# Mutating a minibinder against ephrin type-B receptor 5

The target is the ligand-binding domain of chicken ephrin type-B receptor 5.

Target sequence: EEILLDTTGETSEIGWTSHPPDGWEEVSVRDDKERQIRTFQVCNMDEPGQNNWLRTHFIERRGAHRVHVRLHFSVRDCASMRTVASTCKETFTLYYHQSDVDIASQELPEWHEGPWTKVDTIAADESFSQVDRTGKVVRMNVKVRSFGPLTKHGFYLAFQDSGACMSLVAVQVFFYKCPAVVK

Starting minibinder: GKRRISKEEFVKEMMDYVSKKDKGEEDFGLSFDDYLTAKLAYRIYKKSGITEDELEKAAEEAYDIAVKRGTVNYYFVLLLLVAQHN

All structures and binding outcomes here are computed predictions, not measurements.

## R43V

Binder R43, in helix 2, hydrogen-bonds to target N44 and forms a salt bridge with D46. What does R43V do to affinity?

Prediction: There is no discernible effect.

Valine only grazes target D46. New contacts elsewhere, with target R133 and T134, may offset the loss. The starting design remains the incumbent, the best so far and the base for the next mutant.

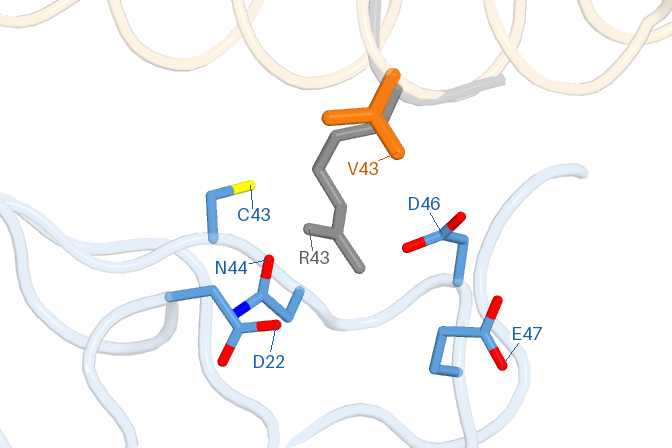
R43V near target N44, D46 and E47, with the old side chain gray, the new one orange and target residues blue. Each close-up shows one of several predicted models, with close polar atoms joined by dashes; only those that persist from model to model count as bonds in the text.

## K2S/F32I

Binder K2 sits in a loop near the like-charged target K136, while F32, in helix 2, rests against target S74, V138, M140 and S167. How does K2S/F32I bind compared with the incumbent?

Prediction: It binds more tightly and becomes the incumbent.

Serine brushes target T134, and isoleucine settles against target I37. Relief from charge repulsion, a better hydrophobic fit or both could be responsible.

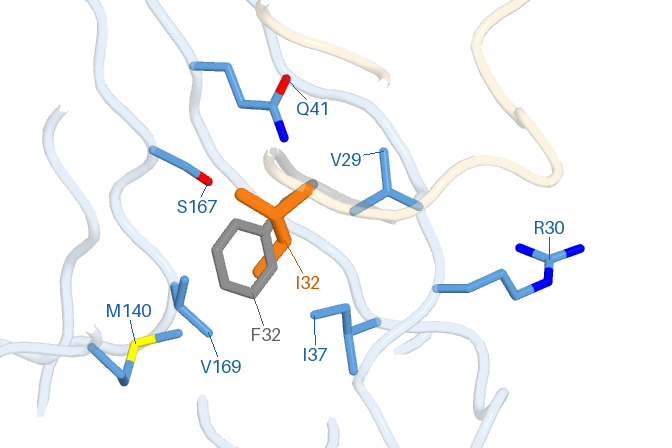
F32I among target V29, I37, M140, S167 and V169.

## D27T

Binder loop residue D27 touches target S28, pairs with R30 and hydrogen-bonds to Q36. How would you describe the impact of D27T on binding?

Prediction: Negative, most likely.

Threonine merely skims target V27, and binder E26 and F28 lose their backbone bonds to target S28. Its branched side chain may suit this loop poorly.

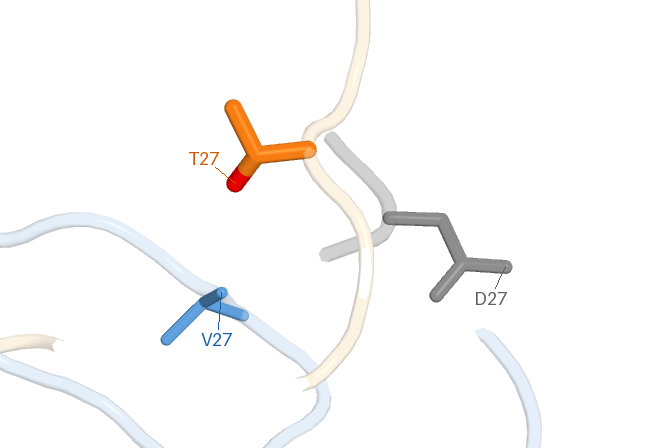
D27T near target V27, with the old binder laid onto the new pose.

## L80K

Binder L80, in helix 4, hardly reaches target T83 and V84. Will L80K let the binder engage the target more strongly?

Prediction: No, about as strongly.

Lysine hydrogen-bonds to target T83 and the S80 backbone. These bonds may do little more than replace bonds to water.

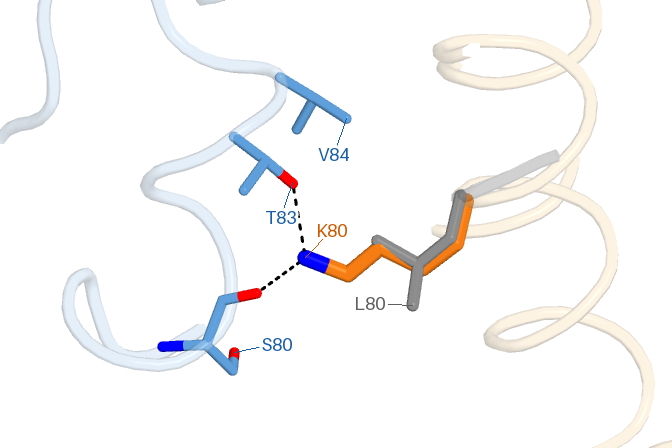
L80K beside target S80, T83 and V84.

## R43N

Binder R43 lies against target N44 and D46, its charge complementing the aspartate. How does R43N affect affinity?

Prediction: Affinity shows no discernible change.

Asparagine hydrogen-bonds to both residues and to the target C43 backbone. Together with the valine result, this suggests the salt bridge is dispensable.

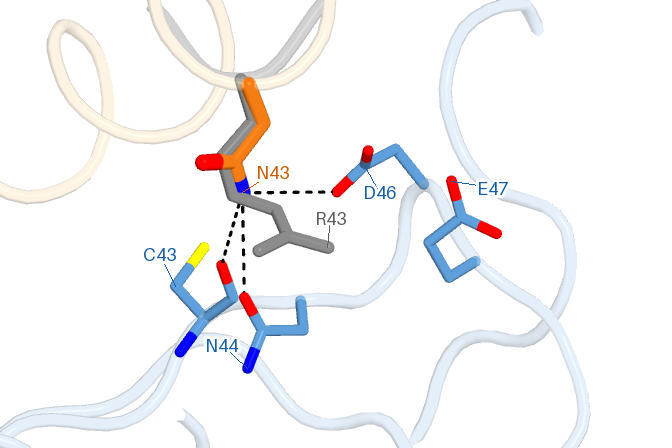
R43N beside target C43, N44, D46 and E47.

## F28K

Binder loop residue F28 leans on target V27, and its backbone bonds to target S28 and R30. How does F28K compare with the incumbent?

Prediction: It binds about as the incumbent does.

Lysine keeps only a light touch on target S28, while the binder's N-terminus gains possibly compensating contacts. Backbone bonds are lost here without penalty, so their loss alone may not explain D27T.

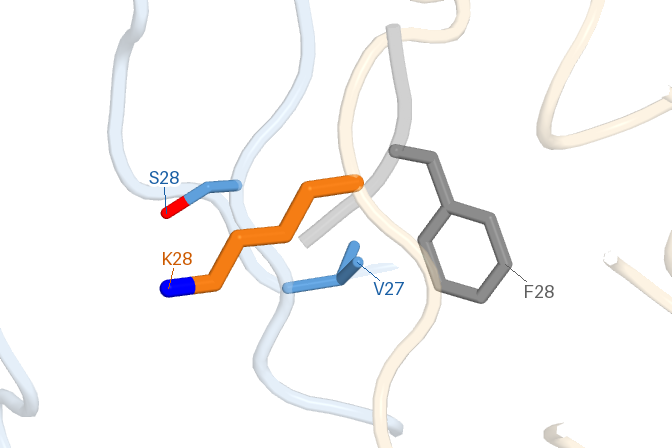
F28K next to target V27 and S28.

## K21L/L40A

Binder K21, in helix 1, forms a salt bridge with target E25. Binder L40, in helix 2, nestles against target C43, M45 and D46. What is the impact of K21L/L40A?

Prediction: Most likely negative.

The new leucine makes no lasting contact, alanine scarcely reaches the target, and the binder shifts position. The lost charge pair, the lost bulk or both may be to blame.

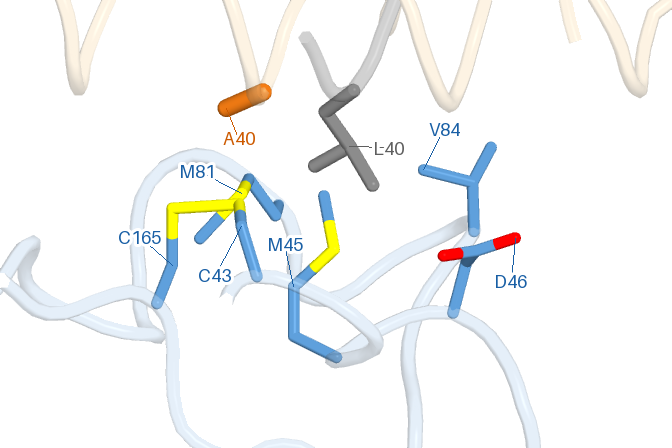
L40A facing target C43, M45, D46, M81 and C165.

## Y35R

Binder Y35, in helix 2, hydrogen-bonds to target E25 and covers V27, V29 and Q41. Will Y35R strengthen binding?

Prediction: Yes, slightly, and it becomes the incumbent.

Arginine still covers those three target residues, forms a salt bridge with E25 and hydrogen-bonds to Q41. The added polar interactions may help, although the nearby binder loop also rearranges its contacts.

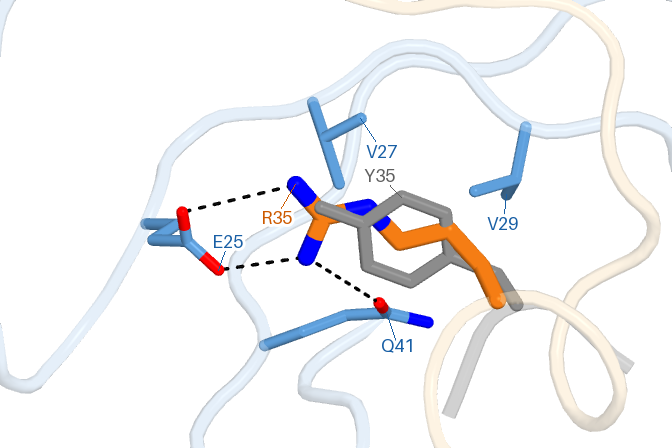
Y35R against target E25, V27, V29 and Q41.

## R35H

Binder R35 now pairs with target E25 and contacts V27, V29 and Q41. What does R35H do to affinity?

Prediction: Affinity increases slightly, giving a new incumbent.

Histidine gives up the salt bridge but keeps the packing and the bond to target Q41, and binder E26 regains its backbone bond to target S28. Bonding to Q41, common to both replacements, may matter more than charge.

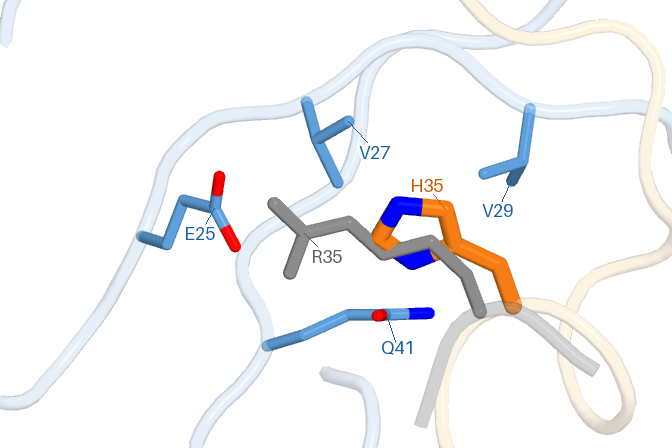
R35H against target E25, V27, V29 and Q41.

## K39S/N73L

Binder K39, in helix 2, pairs with target E25 and lies along Q41 and V42. Binder loop residue N73 shares a backbone bond with target Q130. How does K39S/N73L bind relative to the incumbent?

Prediction: It binds more weakly.

Serine only grazes target C43, and leucine touches target Q130 without the backbone bond. Either loss could account for the decline.

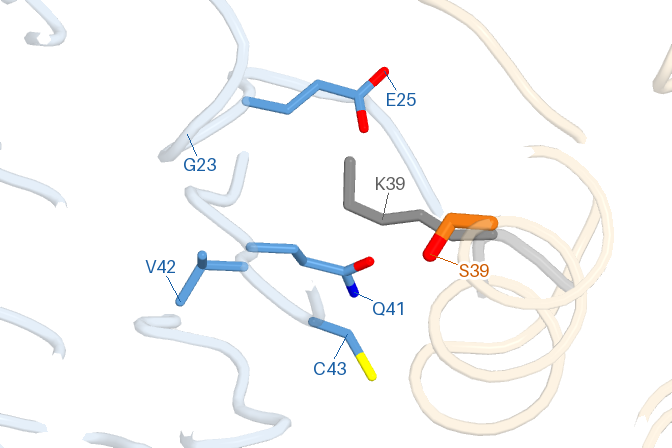
K39S near target E25, Q41, V42 and C43.

## V72S

Binder loop residue V72 makes glancing contact with target Q130. How would you describe the impact of V72S?

Prediction: Negative, most likely.

Serine makes equally faint contact with target G135. These direct contacts do not explain the result.

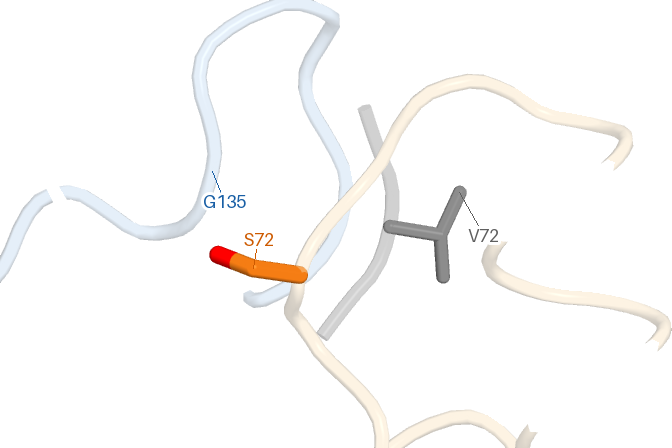
V72S near target G135, with the old binder laid onto the new pose.

## S31Q

Binder S31, just before helix 2, lightly touches target V29 and R30. Will S31Q engage the target more strongly?

Prediction: No, less strongly.

Glutamine hydrogen-bonds to target E34 and the D31 backbone, but binder I32 and D33 lose contacts with target V169 and S74. The new bonds may come at the expense of the neighboring fit.

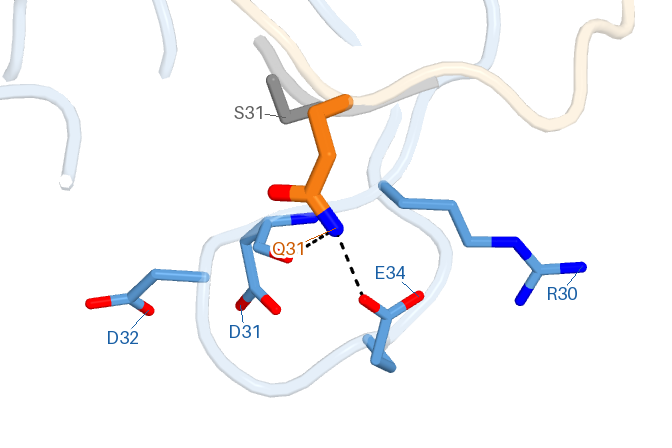
S31Q beside target R30, D31, D32 and E34.

## V72Q

Binder V72 sits at the edge of contact with target Q130. How does V72Q affect affinity?

Prediction: It has no discernible effect.

Glutamine just brushes target T134. Since it is tolerated and serine is not, size may matter more than hydrophobicity here.

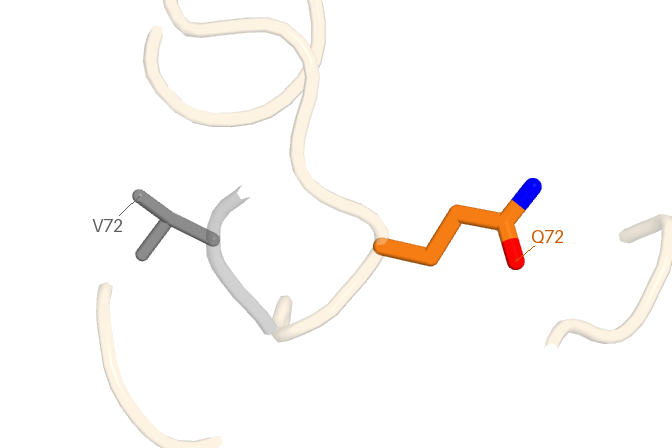
V72Q, with the old binder laid onto the new pose and no target residue close enough to draw.

## G29D/N73Y

Binder loop residue G29 skims target R30, while binder N73 rests on target Q130 and bonds to its backbone. How does G29D/N73Y compare with the incumbent?

Prediction: It binds about equally well.

Aspartate forms a salt bridge with target R30. Tyrosine lies against target Q130 and K136, bonding to the backbone of the latter instead. Gains and losses may cancel.

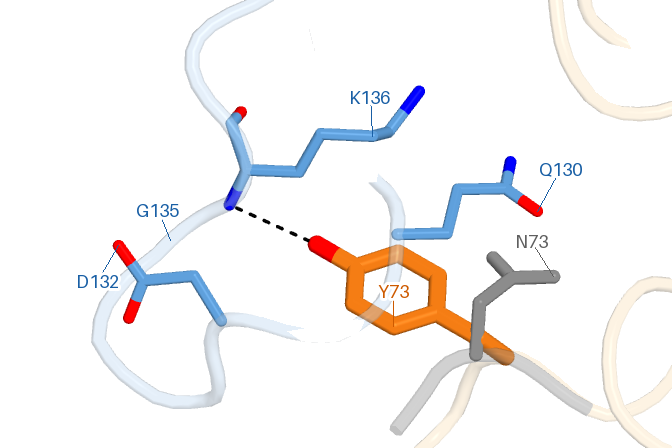
N73Y among target Q130, D132, G135 and K136.

## D27S

In the current incumbent, binder D27 simply rests against target S28. What is the impact of D27S?

Prediction: Negligible, most likely.

Serine hydrogen-bonds to target Q36, so the negative charge seems optional. That fits a shape problem for threonine, although D27T comes from a different incumbent.

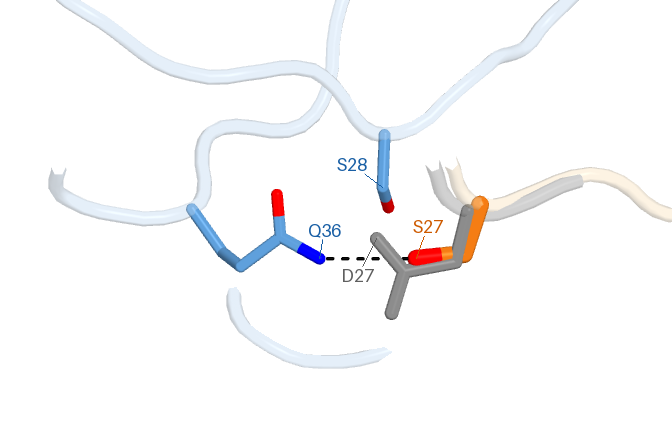
D27S near target S28 and Q36.

## I32K/T37G

Binder I32 now fits against target V29, I37 and V169. Binder T37, also in helix 2, hydrogen-bonds to target R76 and Q130. Will I32K/T37G bind more strongly?

Prediction: No, far less strongly.

Lysine reaches target S74, S167 and V169, while glycine holds no stable contact. A charge in a hydrophobic patch, lost hydrogen bonds and a helix loosened by glycine are all plausible causes, which this mutant cannot separate.

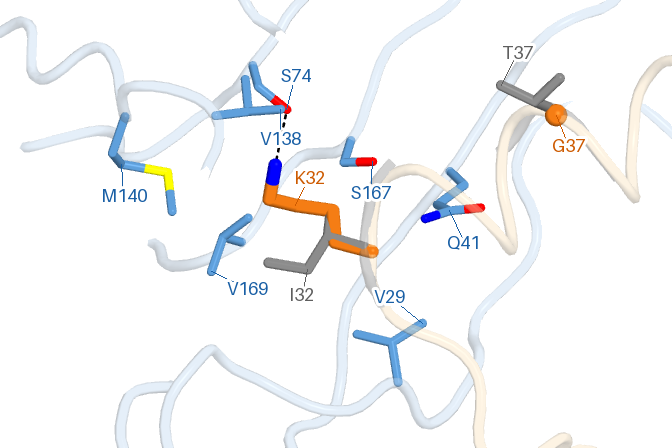
I32K/T37G with target V29, Q41, S74, S167 and V169.

## D33E/F76D

Binder D33, in helix 2, hydrogen-bonds to target S74 and touches F128. Binder F76, in helix 4, lies against target S80, Q130 and V131. What does D33E/F76D do to affinity?

Prediction: Affinity decreases.

Glutamate contacts target F128, K136 and V138 but drops the S74 bond. The new aspartate forms salt bridges with target R76 and K136, which may not repay the loss of that bond and the aromatic packing.

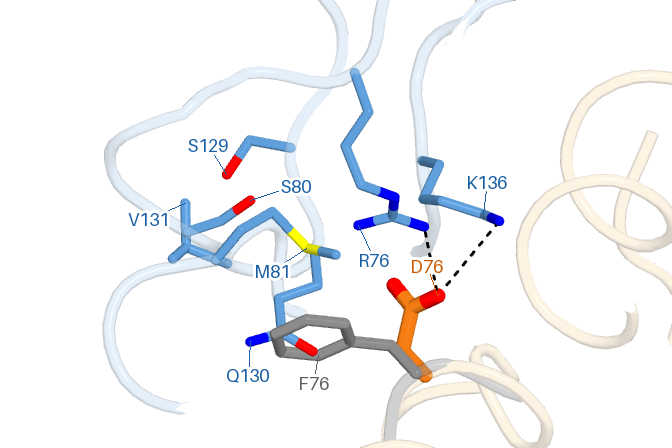
F76D among target R76, S80, Q130, V131 and K136.

## S31T/K39S

Binder S31 grazes target V29 and R30, while binder K39 pairs with target E25 and contacts Q41 and V42. How does S31T/K39S bind compared with the incumbent?

Prediction: It binds more weakly.

Threonine keeps the same faint contacts, but serine again loses the salt bridge and packing. That makes K39S the likelier cause, though it is never tested alone.

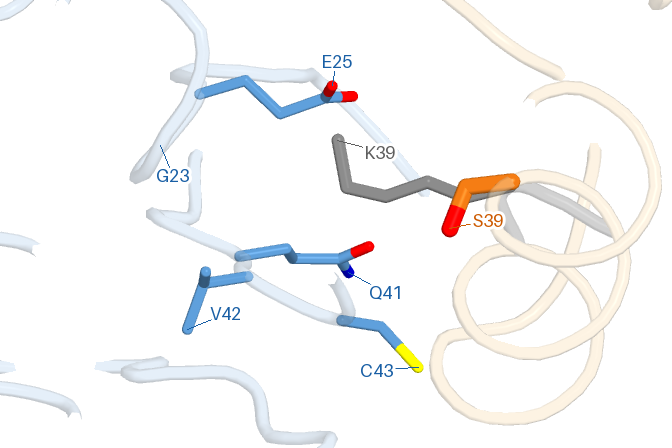
K39S beside target E25, Q41, V42 and C43.

## G29D

Binder G29 has only marginal contact with target R30. How would you describe the impact of G29D on its own?

Prediction: Most likely negligible.

Aspartate again pairs with target R30. The cost of shedding water, or contacts lost at the start of binder helix 2, may cancel the benefit.

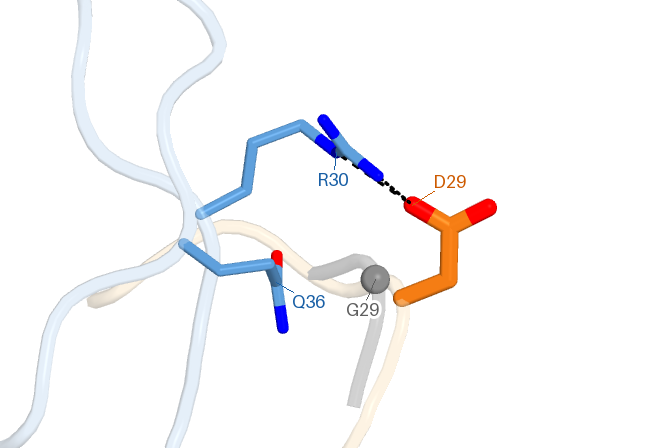
G29D near target R30 and Q36.

## The best design: K2S/F32I/Y35H

The final incumbent is predicted to bind far better than the start, with a confidently modelled interface.

Final sequence: GSRRISKEEFVKEMMDYVSKKDKGEEDFGLSIDDHLTAKLAYRIYKKSGITEDELEKAAEEAYDIAVKRGTVNYYFVLLLLVAQHN

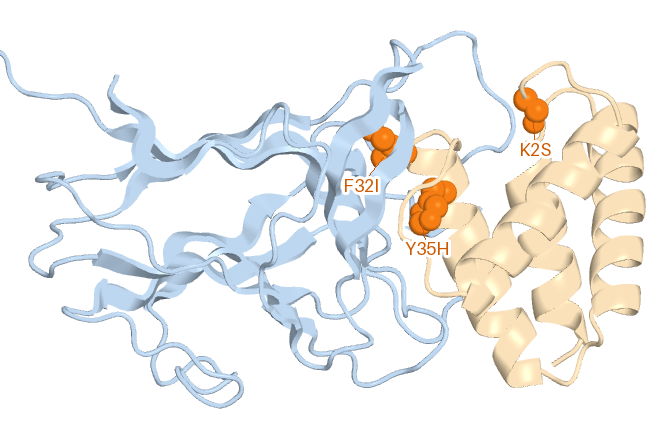
The final complex, with the target pale blue, the binder pale orange and the side chains that differ from the start as orange spheres.

## What this target wants

In the models, binder helix 2 carries the interface. The predictions favor isoleucine at 32 against target V29, I37 and V169, together with an uncharged serine at binder position 2. At 35 they slightly prefer side chains that both cover target V27 and V29 and bond to Q41, with histidine ahead.

The favored design also keeps hydrophobic L36 and L40 beside target C43, hydrogen-bonding T37 facing target R76 and Q130, and positive K39 opposite target E25. Outside that helix, aromatic binder F76 adds packing, and the loops at 26–30 and 71–73 supply backbone bonds. Support for 37, 39, 40 and 76 comes from double mutants, and for 36 from contacts alone.

Binder positions 28, 29, 43 and 80 tolerate the mutations tried, but new polar contacts there bring no predicted gain. The predictions argue against threonine at 27, glutamine at 31 and serine at 72, and most strongly against combining lysine at 32 with glycine at 37.